# Mutating a nanobody against Helcococcus Prp

The target is the ribosomal processing cysteine protease Prp from Helcococcus.

Target sequence: MIKVKIKKRKDYITGFEMSGHAEFDKFGKDIVCAAASMLAYNTIDTFTDLLKLKDYIKYSVKDNLINFELEPEIQEINMHDSQLILKKFELGMKSLVAQYGDYVKIYYTEV

Starting nanobody, numbered sequentially rather than by an antibody scheme: QVQLVESGGGLVQAGGSLRLSCTASGRTFGLEFMAWFRQAPGKEREFLATVFWLTGRTYYMDSVKGRFTISRDKGKNTVYLQMDSLKPEDTAVYYCTALIFDGIVEIYWGQGTQVTVSS

Structure prediction before any mutation:
Amino acid sequence: MIKVKIKKRKDYITGFEMSGHAEFDKFGKDIVCAAASMLAYNTIDTFTDLLKLKDYIKYSVKDNLINFELEPEIQEINMHDSQLILKKFELGMKSLVAQYGDYVKIYYTEV
Amino acid sequence: QVQLVESGGGLVQAGGSLRLSCTASGRTFGLEFMAWFRQAPGKEREFLATVFWLTGRTYYMDSVKGRFTISRDKGKNTVYLQMDSLKPEDTAVYYCTALIFDGIVEIYWGQGTQVTVSS
Repeated sequence: MIKVKIKKRKDYITGFEMSGHAEFDKFGKDIVCAAASMLAYNTIDTFTDLLKLKDYIKYSVKDNLINFELEPEIQEINMHDSQLILKKFELGMKSLVAQYGDYVKIYYTEV
Repeated sequence: QVQLVESGGGLVQAGGSLRLSCTASGRTFGLEFMAWFRQAPGKEREFLATVFWLTGRTYYMDSVKGRFTISRDKGKNTVYLQMDSLKPEDTAVYYCTALIFDGIVEIYWGQGTQVTVSS
């Protein structure tokens, strides 16, 4: 079971947590679990490698938990693209839940 | 509406090398990543490596890190798995997979290609 928590302030996404996978070497053999984790890593890569916003995010991978948060300063540097990428991540997780709801669940928390 | 065709499998002696390829065709707009899995006789399918399509970043399982190299050719919609220093325990059916995300997430599998490593 993959659990995805989307952290929001109204329509502003501040970050996410994904539990049930910690690292690629503990990835499990289920393609759905792999897909969810890879979408999370692809989201992180987009910030670091394509948007070049590494200094404006925090993330960690440990103990079957991927944690990602925007630094507050990113709102003044790149509000539009950072939100688009996280909304795309949210949409991807919703799509997995709709198709594979026995394997992936999504939650929201106000921060 | 996406088809994945693997090739390059075969019989090889321990210590040898093989290069697998997998071409995605059809409606490939929104390709996020391609990956390789394998399934040995009597074992569950296991993830090996992935390459993210836009960035080219790669991730590997520890069991194959340093021996296997995943790469892609975006122009050909093709992913490769270079397998070096092969061992008898690498004997398996190797599967290509692709994740397409264009509004919805779609996961596609190839039919697999056999790799047999003799001692």

Every structure and binding outcome here is a prediction, with no measurement behind it.

1. We begin with F101Y and I107N in the binder's CDR3 loop, and predicted binding is far weaker than at the start. Originally, Phe101 rests against the target's Lys88, Leu91 and Gly92, and Ile107 against its Ile31 and Tyr100. The mutant cannot be placed reliably on the target. Both mutations bring polar groups to largely nonpolar contacts, a plausible cost, though we cannot separate them.

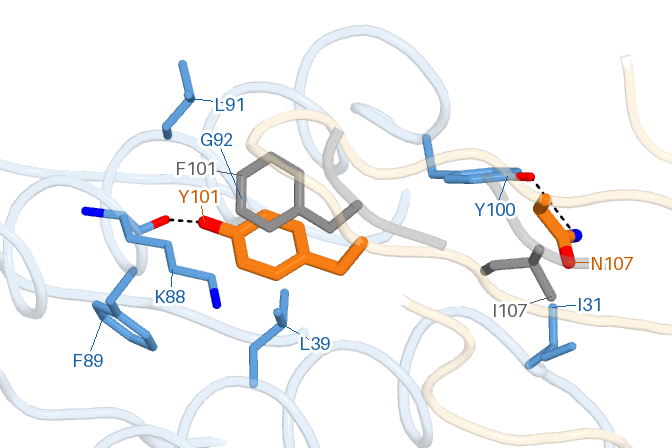
F101Y and I107N near target Ile31, Lys88, Leu91 and Tyr100, with old side chains gray, new ones orange and target residues blue. Each close-up shows one of several predicted models, with close polar atoms joined by dashes; the text follows the consensus of the predictions, so the two can differ.

2. With F52L and T55S in CDR2, predicted binding is stronger. Leu52 keeps the phenylalanine's contacts with target Met38, Tyr41 and Asn42. Where Thr55 leaned on target Leu50, Ser55 hydrogen-bonds to target Asp45. Elsewhere, binder Glu32 gains a backbone hydrogen bond with Asn42 and binder Tyr59 reaches Met38, while binder Phe47 leaves target Phe27. Pairing a hydroxyl with a carboxylate may help, but neither mutation is tested alone. Both enter the running best.

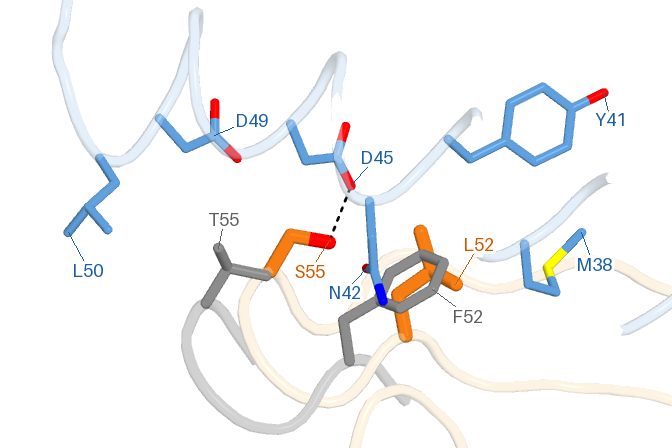
F52L and T55S beside target Met38, Tyr41, Asn42, Asp45 and Leu50.

3. R57F and T97I make predicted binding weaker. The binder's Arg57 forms a salt bridge with target Asp45; phenylalanine still touches that aspartate but offers it no charge. Ile97 sits more snugly against target Ile31 than threonine does, while binder Glu32 loses its backbone hydrogen bond. The extra nonpolar contact apparently fails to repay the polar losses.

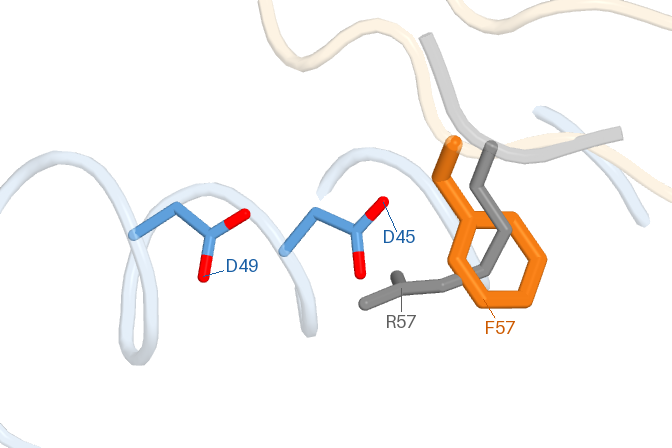
R57F with target Asp45 and Asp49.

4. Next come L52Y, R57K and T97E, for which predicted binding is much weaker. No dependable complex emerges, so we reason from the old contacts. Tyrosine may crowd the place Leu52 occupies by target Met38, Tyr41 and Asn42, and Glu97 would put a charge beside the target's nonpolar Ile31. Lys57 at least keeps a positive charge for target Asp45.

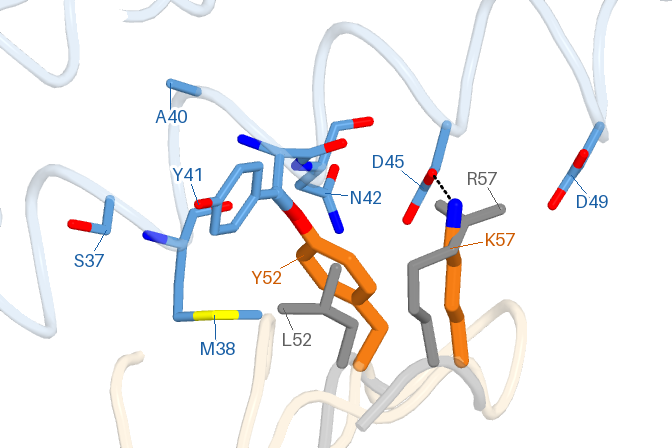
L52Y and R57K near target Met38, Tyr41, Asn42, Asp45 and Asp49.

5. Combine E32K with L99I, and predicted binding is far weaker. Glu32, in CDR1, touches target Leu39, hydrogen-bonds to Asn42 and forms a salt bridge with Lys88. The mutant's position is uncertain, but a lysine facing Lys88 would presumably turn attraction into repulsion. Isoleucine at binder position 99 also changes the shape offered to target Ala35.

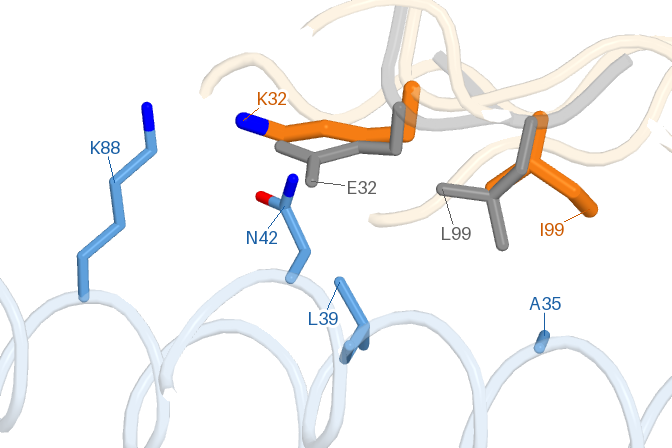
E32K and L99I among target Ala35, Leu39, Asn42 and Lys88.

6. The mutant carrying F33I and I104L shows much weaker predicted binding. The binder's Phe33 spans target Ala35 and Met38, whereas isoleucine reaches only Met38. Binder Glu32 also loses its backbone hydrogen bond, and binder Tyr59 its contact with Met38. Position 104 only grazes target Ser95 and Gln99 either way, so the missing ring is the likelier cause.

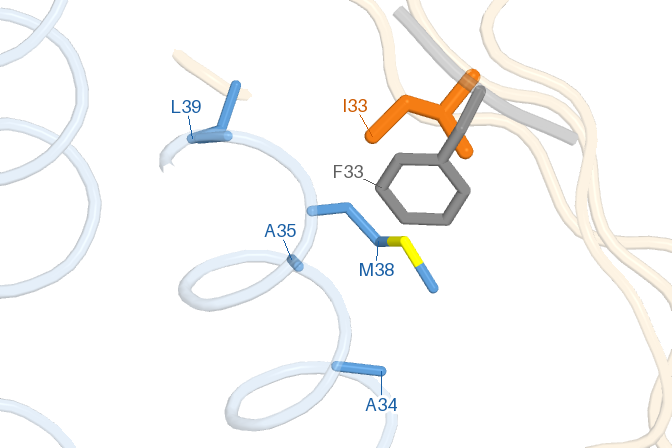
F33I against target Ala34, Ala35, Met38 and Leu39.

7. L54I, G103Y and I104T leave predicted binding about the same. Binder position 54 gives up its contact with target Leu50. Tyr103, for all its size, only brushes target Leu91, as glycine does, and Thr104 skims target Ser95. These positions seem to lie on a tolerant rim. The running best stays as it is.

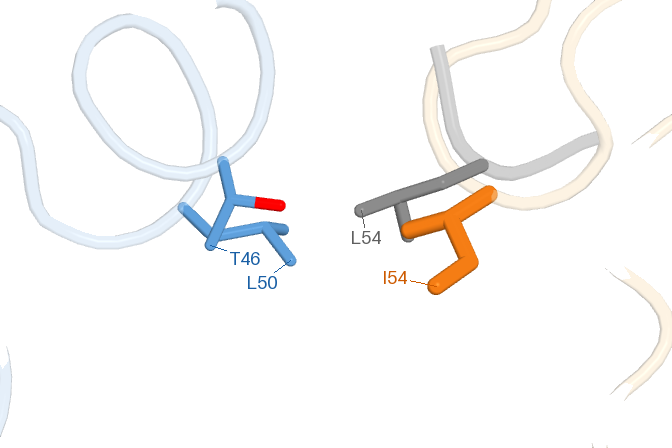
L54I near target Thr46 and Leu50.

8. For E32L with I107L, predicted binding is far weaker, and the model settles on no trustworthy arrangement. A leucine side chain can supply neither Glu32's hydrogen bond to target Asn42 nor its salt bridge to target Lys88. That suggests the acid itself matters, although the altered branching at binder position 107, by target Ile31 and Tyr100, could also be costly.

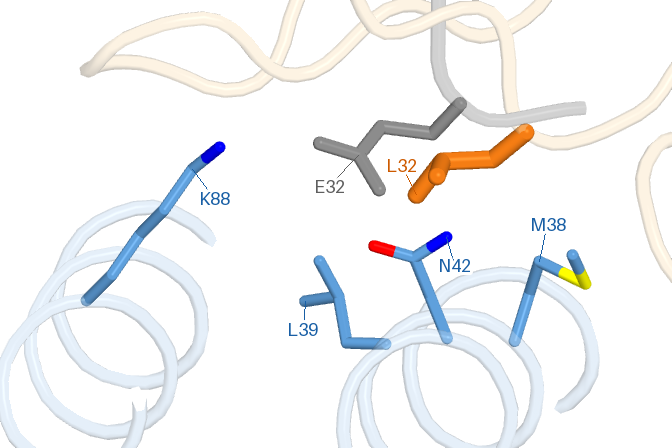
E32L with target Met38, Leu39, Asn42 and Lys88.

9. Now take L52M, R57H and F101T: predicted binding is weaker. Met52 keeps target Met38 and Asn42 but loses Tyr41. His57 offers target Asp45 a hydrogen bond in place of a salt bridge. The small Thr101 scarcely reaches target Lys88 and lets go of Leu91 and Gly92. Binder Leu99 gains target Leu39, but several contacts thin out together, and any could account for the decline.

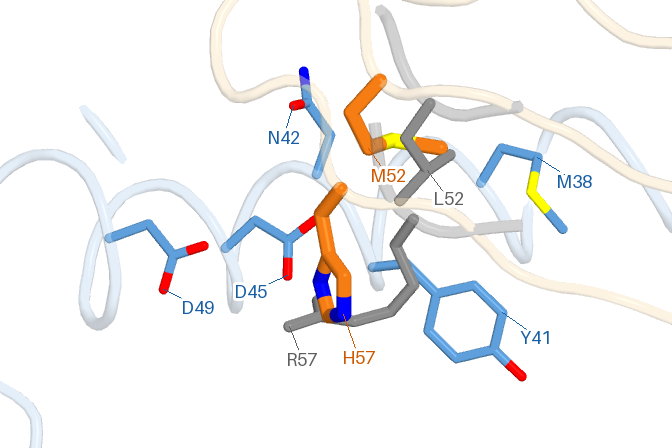
L52M and R57H beside target Met38, Tyr41, Asn42 and Asp45.

10. S55D, Y59S and I107T together give much weaker predicted binding, with no reliable structure to inspect. Asp55 would set a negative charge against target Asp45, the serine's hydrogen-bond partner. Thr107 would offer less nonpolar surface to target Ile31 and Tyr100. Ser59 removes a ring that lies against target Met38 and Tyr41, though this mutant cannot tell us whether that matters.

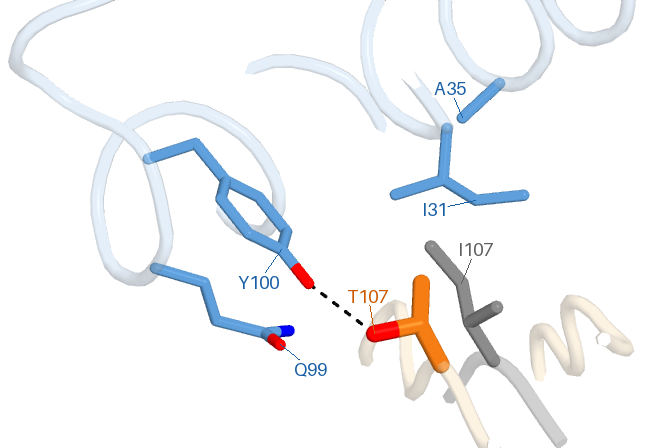
I107T near target Ile31, Ala35, Gln99 and Tyr100.

11. After L99M, F101H and I104G, all in CDR3, predicted binding is stronger. The longer Met99 keeps target Ala35 and extends to Leu39. His101 retains the phenylalanine's contacts with target Lys88, Leu91 and Gly92 and adds hydrogen bonds to the backbone of Lys88 and Gly92. Gly104 stays peripheral, and Leu39 now meets binder Val105 instead of Glu32. Added reach and a hydrogen-bonding ring may both contribute. All three mutations are carried forward.

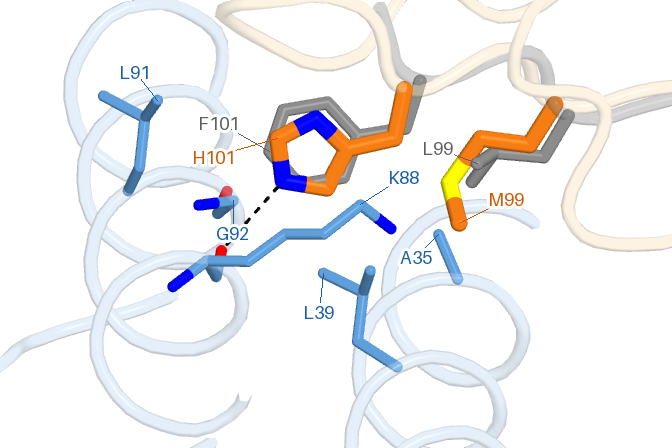
F101H and L99M with target Ala35, Leu39, Lys88, Leu91 and Gly92.

12. Pairing R57K with G103L yields weaker predicted binding. In the running best, Arg57 bridges to both Asp45 and Asp49 of the target, but lysine engages only Asp45. Leu103 remains in glancing contact with target Leu91. We can infer that arginine's broad guanidinium group suits this acidic patch better than a single amine, despite the equal charge.

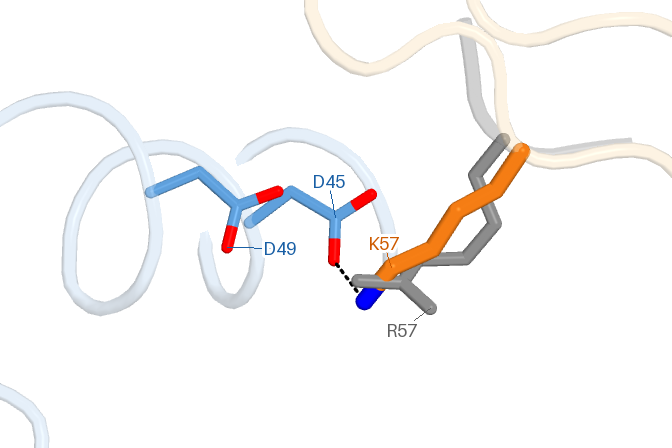
R57K facing target Asp45 and Asp49.

13. With L52F and I107L, predicted binding becomes far weaker. The restored Phe52 meets the same target residues as leucine, and Leu107 adds target Ala35 to Ile31 and Tyr100, so the direct contacts do not explain it. Nearby, binder Ser55 sits less closely against target Asp45, and binder Tyr59 leaves target Met38 and Tyr41 as binder Phe47 reaches Met38. Either mutation might disturb the overall fit.

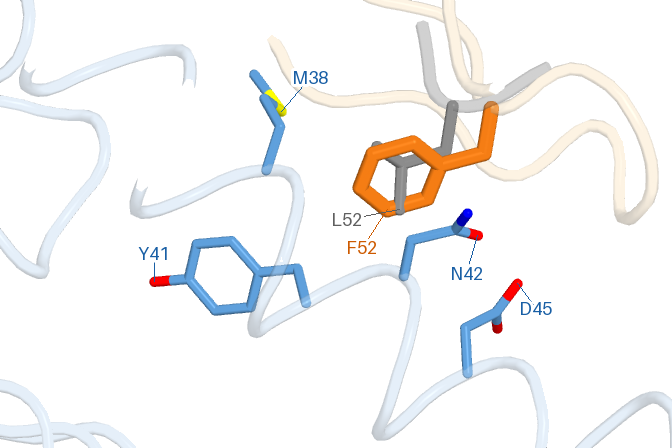
L52F beside target Met38, Tyr41, Asn42 and Asp45.

14. S55K and V105L bring much weaker predicted binding. Lys55 trades the serine's hydrogen bond to target Asp45 for a salt bridge with Asp49. Leu105 keeps the backbone hydrogen bonds with target Ser95 and Gln99 but no longer nestles against Ser95. Other binder residues gain contacts with target Phe27 and Ile31, so the size of the drop is hard to explain. Perhaps one or both sites need a small side chain.

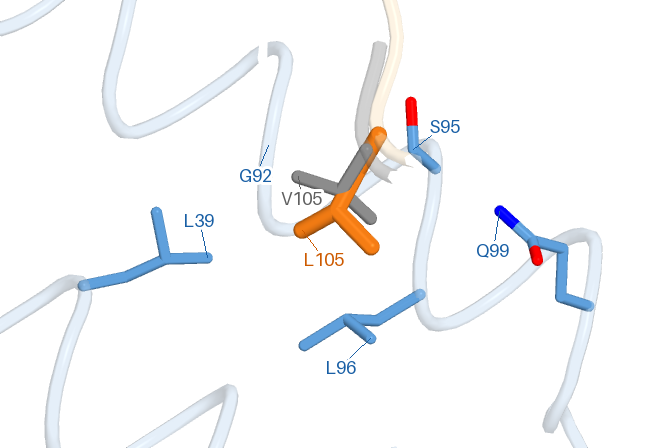
V105L among target Leu39, Gly92, Ser95, Leu96 and Gln99.

15. When the mutations are L52F, M99D and G104T, predicted binding is far weaker, and the nanobody finds no convincing placement. Aspartate would bury a charge where Met99 meets the target's nonpolar Ala35 and Leu39, a likely penalty. But Phe52 also appears in mutant 13, so we cannot blame Asp99 alone.

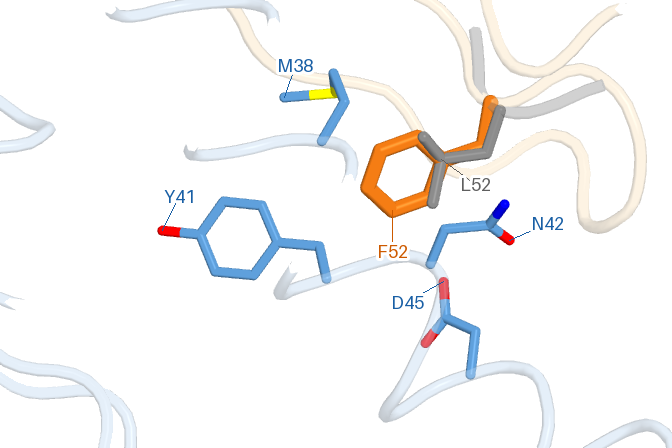
L52F with target Met38, Tyr41, Asn42 and Asp45 around it.

16. Under L52V, Y59H and G103R, predicted binding is essentially unchanged. Val52 retains only target Asn42, His59 only target Tyr41, and Arg103 hardly meets target Leu91. Meanwhile binder Glu32, Leu54 and Arg57 gain contacts with target Asn42, Thr46 and Tyr41, respectively, which may offset the losses. These mutations are not kept.

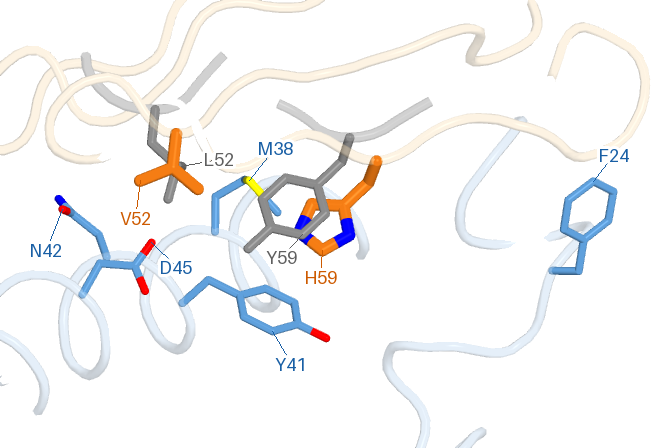
L52V and Y59H near target Phe24, Met38, Tyr41 and Asn42.

17. W53L and Y59G, both in CDR2, make predicted binding stronger. Position 53 has no lasting target contact before or after. Gly59 surrenders the tyrosine's contacts with target Met38 and Tyr41 and only brushes Phe24. Around it, binder Arg57 settles against Tyr41, binder Phe47 regains target Phe27, and binder Leu54 shifts from target Leu50 to Thr46. Removing bulk may let the neighbours seat better, though the contacts do not settle this. Both mutations join the running best.

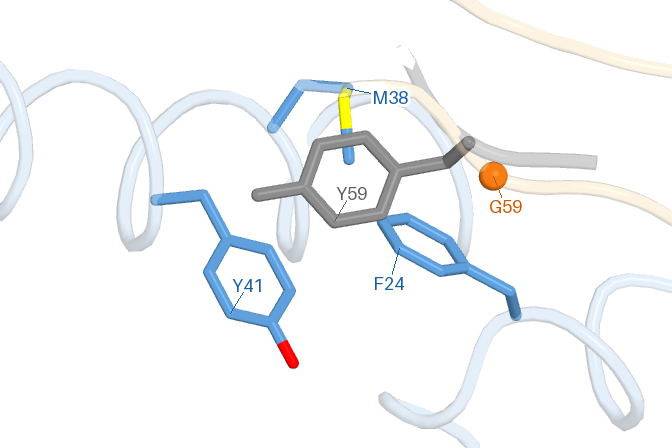
Y59G beside target Phe24, Met38 and Tyr41.

18. Introduce R57G and V105R, and predicted binding is far weaker, with no credible bound arrangement. Glycine removes the side chain that lies along target Tyr41 and pairs with Asp45. Arg105 would push a long, charged group into the space valine fills among target Leu39, Gly92, Ser95 and Leu96. Either change could be enough.

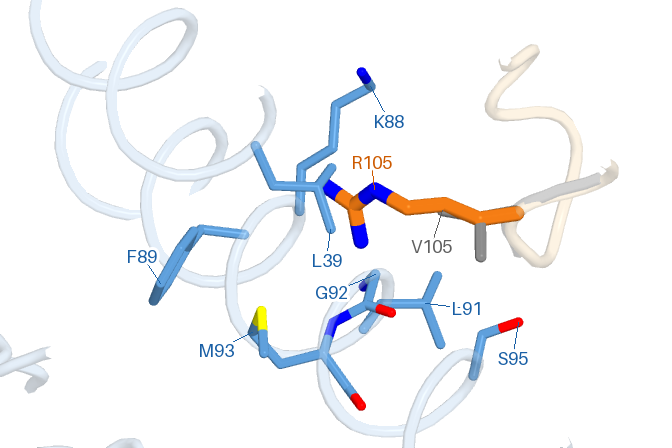
V105R, overlaid on the earlier design's pose, near target Leu39, Leu91, Gly92 and Ser95.

The best design overall is mutant 17, carrying F52L, W53L, T55S, Y59G, L99M, F101H and I104G. Its predicted binding is far stronger than the starting nanobody's, and its interface is modelled with confidence.

Final sequence: QVQLVESGGGLVQAGGSLRLSCTASGRTFGLEFMAWFRQAPGKEREFLATVLLLSGRTGYMDSVKGRFTISRDKGKNTVYLQMDSLKPEDTAVYYCTAMIHDGGVEIYWGQGTQVTVSS

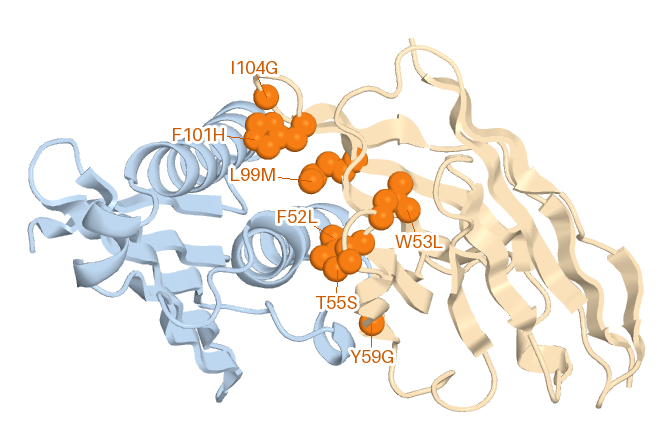
The whole final complex, with the target pale blue, the binder pale orange and side chains that differ from the start as orange spheres.

So what does this target want? Since the mutations always come in groups, each preference is an inference. In CDR3, the predictions favor nonpolar side chains of particular shapes: Met99 against target Ala35 and Leu39, a compact Val105 among target Leu39, Gly92, Ser95 and Leu96, and Ile107 against target Ile31 and Tyr100. At position 101 they favor histidine, a ring that can hydrogen-bond to the target's backbone. In CDR1, they favor an acidic Glu32 for target Asn42 and Lys88, and an aromatic Phe33 across target Ala35 and Met38. In CDR2, they favor a modest aliphatic residue at 52, with Ser55 and Arg57 both engaging target Asp45.

Binder positions 54, 103 and 104 look tolerant, and 53 and 59 do not need their large rings. The predictions argue against replacing Glu32 or Arg57, shrinking Phe33, enlarging Leu52, Ser55 or Val105, and putting charged or strongly polar groups at 99, 105 or 107.